User: Which surface of this bacterial stress protein does the 86-residue minibinder cover?

Target: MVEHLVILKFKPGTTSEQLETFLESAWGLRDKIEGIVDLSAGANYTERSQGFTHGVCVRFTDKAALDHYLPHPAHVEVVENCIKPIVDDIIVIDYEF

Starting binder: GEPLTPAALRVDRPLSDADRARVARLLLEVLRRVLGIDRLPEYVVFAPKPDGSATIYFAAPARVIRRFERRLRREGYPAERDDFFV

Computed backbone of the complex, before any changes:
């Protein structure tokens, strides 16, 4: 299996509505893309994140499923419409288990 | 196999349907030349933007991405890497 971990920092002035849309759209990917074993997304509730406020965790069956996910039209729509307009910084970690 | 890398190439011009077909053909030519592969990636997604630019999303080995970017520039598609990946 592959774990795809994304933590995000957003621009000053990002609205609650934009964050809600981002989270809803991220959760919606579960039903749109093959090879997802599980997905979660949420707001950070701790203070150890160095200003990163949100996380997305996606579990895939294998590396090929992650490679299929990244350019998938449903994922690209979330990136272009929900993330890029408001994102300041991201960190991504991918690992096998 | 060579690891696949997600690519986002920003092209600073509008891409008509004819341009999209030509761009896809250029990618296939690069894949043939570099890897001997006669098939496009499963997804090649064109994301047009209000400012008249477009971003091309696909996955390929890094050396294919670099060659394709240079080929786009030579063919009248002013392209640059967008290093934003999620």
């Amino acid at each position: 299996m592959v774990e795809h971990l994304v933590i995000l920092k957003f621009k000053p002035g990002t609205t609650s509505e934009q964050l809600e849309t981002f989270l809803e759209s991220a959760w919606g990917l579960r039903d749109k893309i093959e090879g997802i074993v599980d997905l979660s997304a949420g707001a950070n509730y701790t203070e150890r994140s160095q200003g990163f406020t949100h996380g997305v965790c996606v579990r895939f069956t294998d590396k090929a499923a992650l490679d299929h996910y990244l350019p998938h039209p449903a994922h690209v729509e979330v990136v272009e419409n929900c993330i890029k307009p408001i994102v300041d910084d991201i960190i991504v970690i991918d690992y096998e288990f | 196999g060579e690891p696949l890398t997600p690519a986002a190439l920003r092209v600073d011009r509008p891409l008509s349907d004819a341009d999209r077909a030509r761009v896809a053909r250029l990618l296939l030519e690069v894949l043939r030349r570099v890897l001997g592969i006669d098939r496009l990636p499963e997804y090649v997604v064109f994301a047009p933007k209000p400012d008249g630019s477009a971003t091309i999303y696909f996955a390929a080995p890094a050396r294919v991405i670099r060659r394709f970017e240079r080929r786009l520039r030579r063919e009248g598609y002013p392209a640059e890497r967008d290093d934003f990946f999620v």

Expert: It covers a helical stretch rich in histidine and proline, plus nearby strands and loops bearing hydrophobic side chains. All structures and binding effects here are computed by a model, not measured.

User: Binder F84, in a loop, rests against target V79, I83, K84, V87 and I90. What does F84->M do?

Expert: It is predicted to be harmless, with no gain, so the parent (the best design so far) stays. Methionine keeps only I90, and binder V86 loses target V79. The contacts don't explain this tolerance.

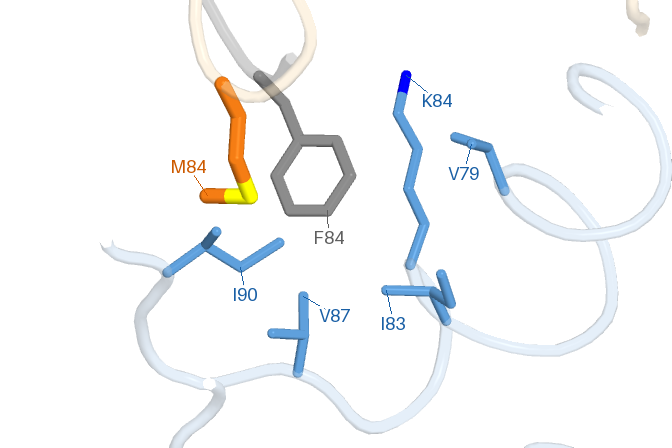
F84->M near target V79, I83, K84, V87 and I90, with the old side chain gray, the new orange and the target blue. Dashes in these pictures mark polar contacts in a single prediction; the description keeps to bonds found in a majority of the models.

User: And K49->Q/F58->Y? Binder strand residue K49 forms a salt bridge with target E80 but lies near K84, while F58 grazes P71.

Expert: This mutant scores above the parent and replaces it. Q49 hydrogen-bonds to E80, Y58 still grazes P71, and binder F85 gains target L70. Removing repulsion from K84 may help, though neither substitution is isolated.

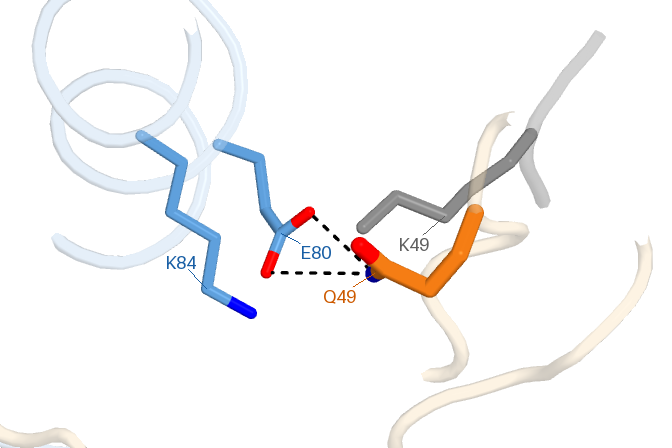
K49->Q with target E80 and K84.

User: What about Y43->L/A47->H/Q49->R? Binder loop residue Y43 lies against target H68, H72 and P73, while A47 and Q49 meet E80.

Expert: Predicted affinity is lower. L43 touches only P71 and H72, and R49 finds no lasting partner, although H47 adds V76 and binder F84 gains I83. Losing the ring or the hydrogen bond could be responsible.

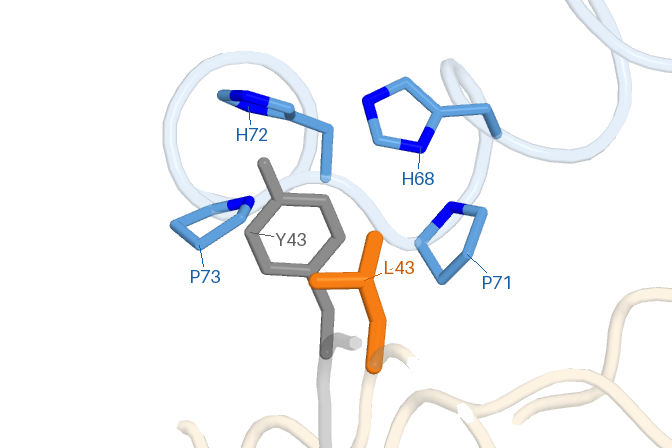
Y43->L with target H68, P71, H72 and P73.

User: Binder strand residue Y57 contacts target P71, V76 and E80, hydrogen-bonding to E80 and K84. How does Y57->W fare?

Expert: The modelled interaction gets weaker. Tryptophan keeps V76 and E80 and adds V79, but loses P71 and the K84 bond; binder F85 also leaves L70. Tyrosine's hydroxyl probably suits the charged pair because it both donates and accepts hydrogen bonds.

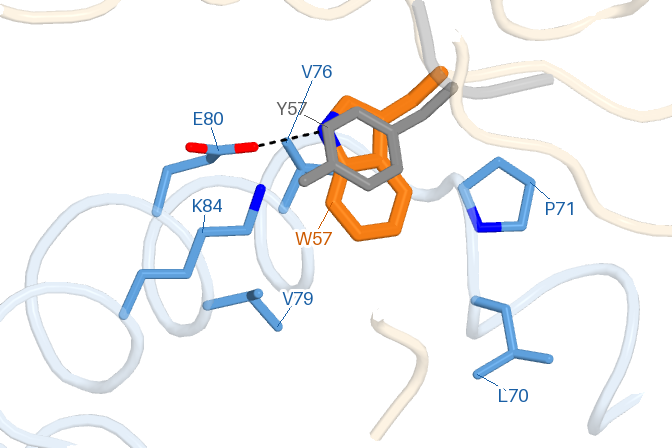
Y57->W with target L70, P71, V76, V79, E80 and K84.

User: How about L4->I/T55->V/F85->M? Binder L4 and T55 just brush target D67 and K84, respectively, and F85 leans on L70.

Expert: The combination is predicted to be helpful and becomes the parent. Those contacts persist, while binder Y43 and Q49 gain hydrogen bonds to target H68 and K84, and V86 reaches V92. The binder may seat better overall, with no single substitution clearly responsible.

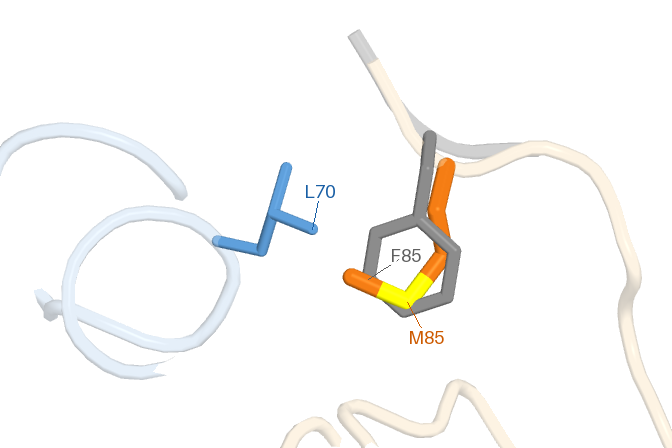
F85->M with target L70.

User: And Y43->D/V86->H? Binder Y43 packs against target H68, H72 and P73, hydrogen-bonding to both histidines. Terminal V86 touches V79, I90 and V92, its backbone bonding to H4 and H75.

Expert: This scores below the parent. D43 retains only P73, and H86 keeps the backbone bonds but loses V92, while binder E42 settles against H68. Both substitutions reduce nonpolar contact, a plausible cost.

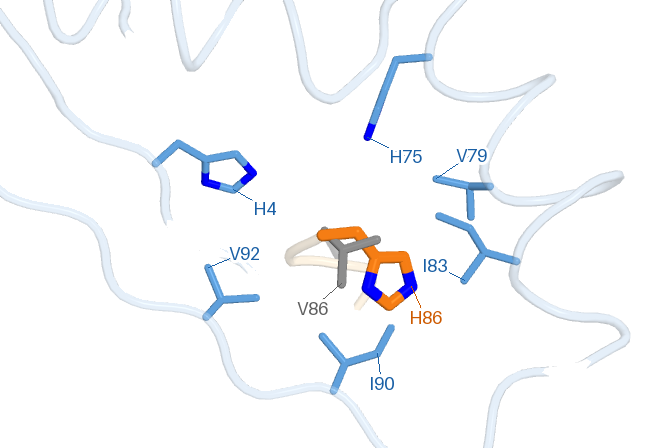
V86->H with target H4, H75, V79, I83, I90 and V92.

User: What follows from P6->M/V86->M? Binder strand residue P6 sits against target D67 and L70, and V86 holds the contacts just described.

Expert: Predicted affinity is far lower. M6 keeps only L70, and M86 loses both backbone bonds, touching just H75. Binder I4 gains D67, but Q49, Y57 and M85 lose K84, P71 and L70, respectively. Such scattered losses suggest a shifted binder, which either substitution might cause.

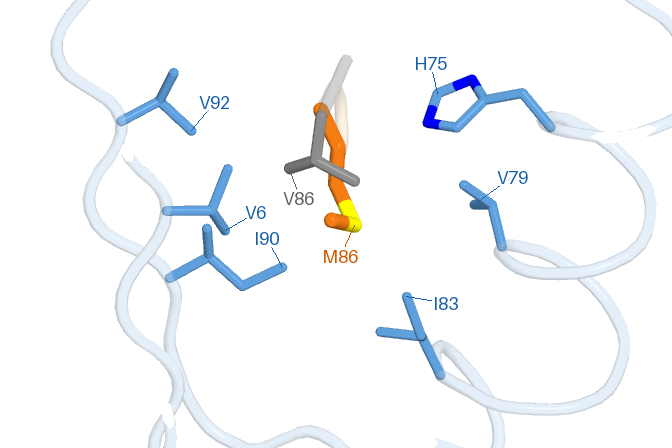
V86->M with target V6, H75, V79, I83, I90 and V92.

User: What if V86->F alone replaces that valine beside target V79, I90 and V92?

Expert: The modelled interaction is essentially unchanged, and valine stays. Phenylalanine trades V92 for I83 and loses the backbone bond to H4, keeping H75. The patch apparently accommodates a larger hydrophobic group.

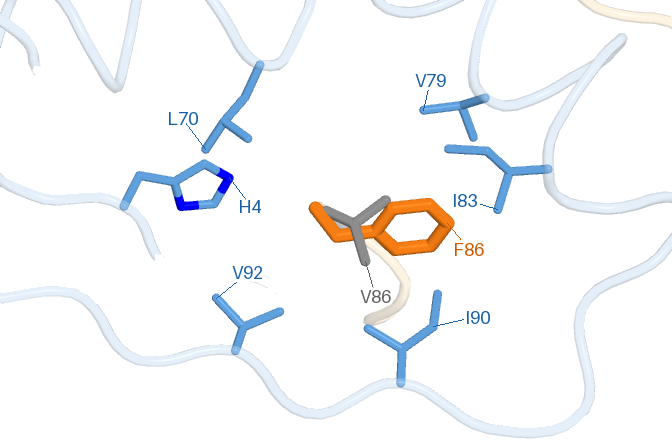
V86->F with target H4, L70, V79, I83, I90 and V92.

User: Consider Y43->I/Q49->Y/Y57->D. Binder Y43 covers target H68, H72 and P73, while Q49 and Y57 bond to E80 and K84.

Expert: The mutant scores far below the parent. The model cannot place it reliably, so its contacts are unknown. Removing both tyrosine rings and putting aspartate near E80 may contribute.

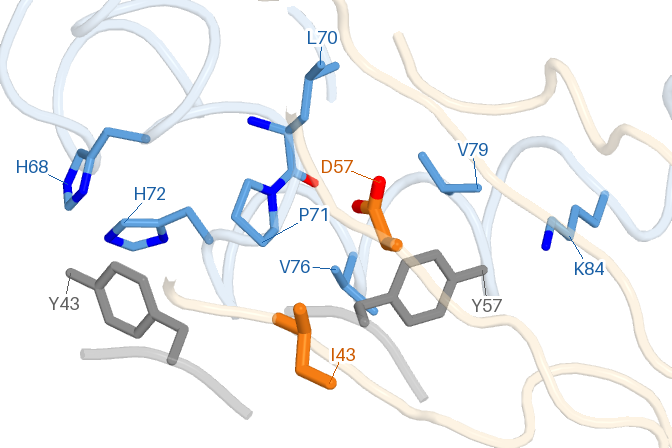
Y57->D and Y43->I with target H68, L70, P71, H72, V76, V79 and K84.

User: And V45->Y/Q49->K/Y57->H? Binder strand residue V45 touches target P73 and V76, beside the bonds from Q49 and Y57 to E80 and K84.

Expert: This is predicted to be very harmful, and no dependable bound arrangement emerges. Tyrosine might crowd the helix, lysine repel K84, or histidine fall short of the charged pair; these effects cannot be separated.

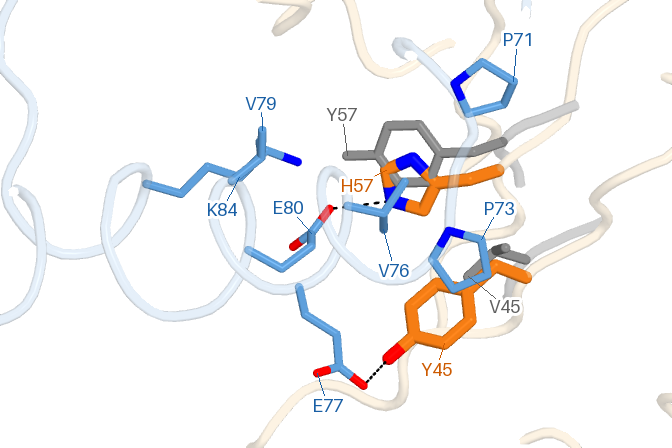
Y57->H and V45->Y with target P71, P73, V76, E77, V79, E80 and K84.

User: Binder strand residue V55 only skims target K84. What does V55->W do?

Expert: The modelled interaction gets weaker. Tryptophan presses against K84, but binder Q49 loses its bond there, and Y43 its bond to H68. The bulk probably disturbs neighbouring contacts.

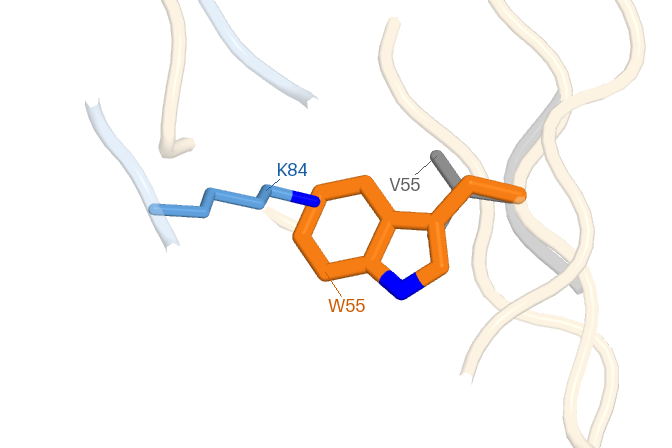
V55->W with target K84.

User: What about A59->H/F84->Y? Binder strand residue A59 brushes target D67 and P71, and in this parent F84 contacts I90.

Expert: Predicted affinity is lower. H59 meets P71, but Y84 has no stable contact. A hydroxyl may suit that hydrophobic patch poorly, though H59 could share the blame.

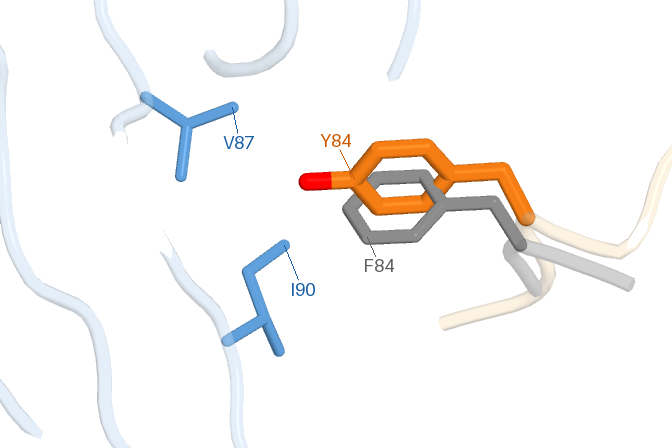
F84->Y with target V87 and I90.

User: Binder loop residue E42 hydrogen-bonds to target H68. How does E42->S compare?

Expert: It scores about level with the parent and is not kept. Serine merely grazes P71, binder Y43 loses its H68 bond, and V86 leaves V92, while I4 gains D67. Why these losses cost so little is unclear.

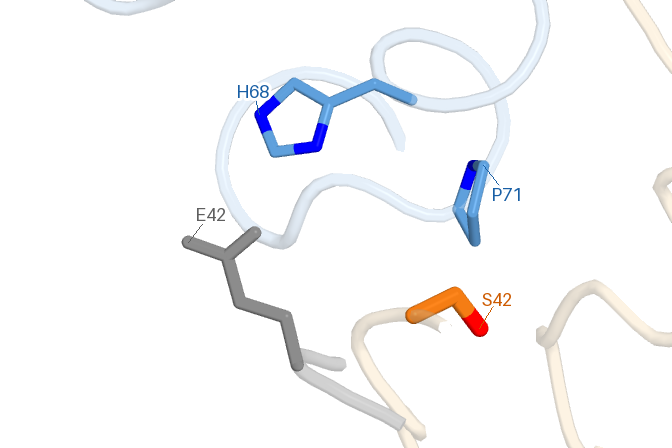
E42->S with target H68 and P71.

User: And Y43->F, where the binder's tyrosine bonds to target H68 and H72 and lies against them and P73?

Expert: Predicted affinity is higher, making this the new parent. Phenylalanine gives up the hydrogen bonds, keeps the packing and adds P71. A flat nonpolar ring seems to fit these histidines and prolines better without the hydroxyl.

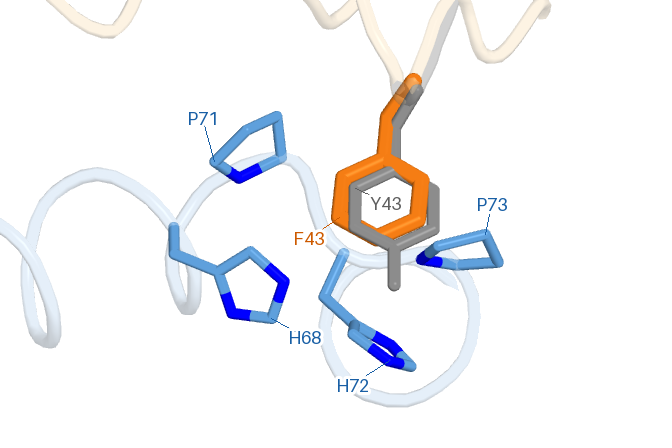
Y43->F with target H68, P71, H72 and P73.

User: With binder F43 in place, E42 still bonds to target H68. What does E42->S do now?

Expert: Here it is predicted to be harmful. Serine holds no lasting contact, and F43 loses P71. Glutamate may matter more once its neighbour cannot hydrogen-bond to the histidines, so a substitution's effect can depend on its background.

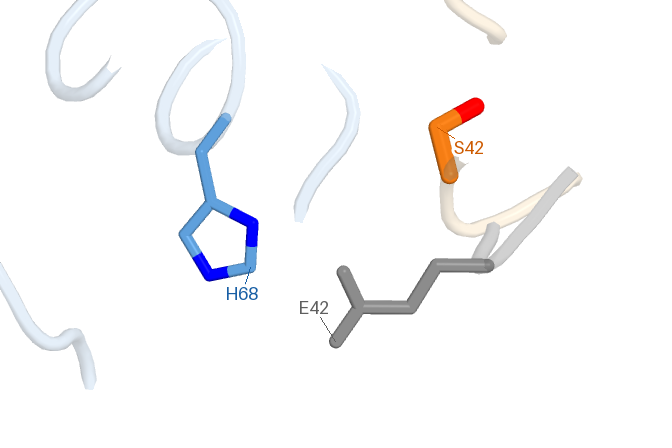
E42->S with target H68.

User: Binder P50 sits in a loop without persistent target contact. What about P50->A?

Expert: The predicted effect is neutral, and proline stays. Alanine makes no lasting contact either, which probably explains it.

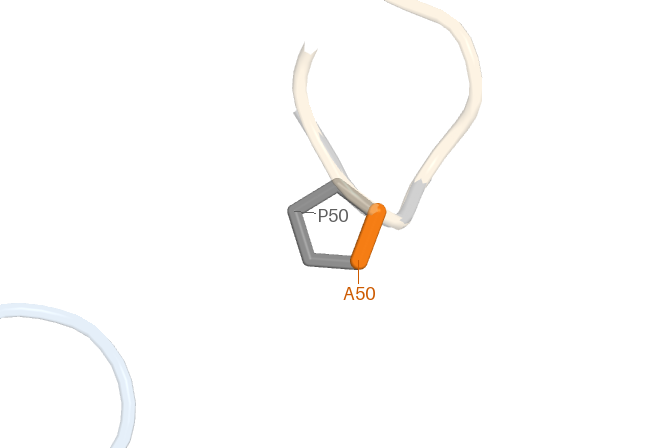
P50->A, with no target residue close enough to draw.

User: Which design is best overall?

Expert: It carries L4->I/Y43->F/K49->Q/T55->V/F58->Y/F85->M and scores far above the start, with a confidently modelled interface.

Best binder: GEPITPAALRVDRPLSDADRARVARLLLEVLRRVLGIDRLPEFVVFAPQPDGSAVIYYAAPARVIRRFERRLRREGYPAERDDFMV

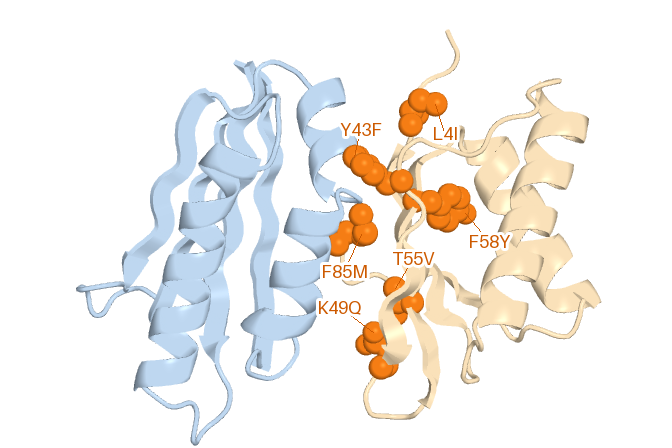
The final complex, with target pale blue, binder pale orange and side chains that differ from the start as orange spheres.

User: What does this target want from a binder?

Expert: The predictions favor phenylalanine at binder position 43 against target H68, P71, H72 and P73, with glutamate at 42 bonding to H68. They favor tyrosine at 57 and, less certainly, neutral glutamine at 49 for target E80 and K84.

Binder positions 84 and 86 appear to suit hydrophobic side chains facing target V79 and I90, with the terminal backbone bonding to H4 and H75. Binder P6 and M85 cover target L70, and small V45 and A47 lie along the helix, though none is varied alone.

The predictions argue against tryptophan at 55 or 57 and serine at 42 beside F43. On evidence from combined substitutions only, they also disfavor nonaromatic residues at 43, positive charge at 49, polar rings at 84 or 86, and methionine at both 6 and 86.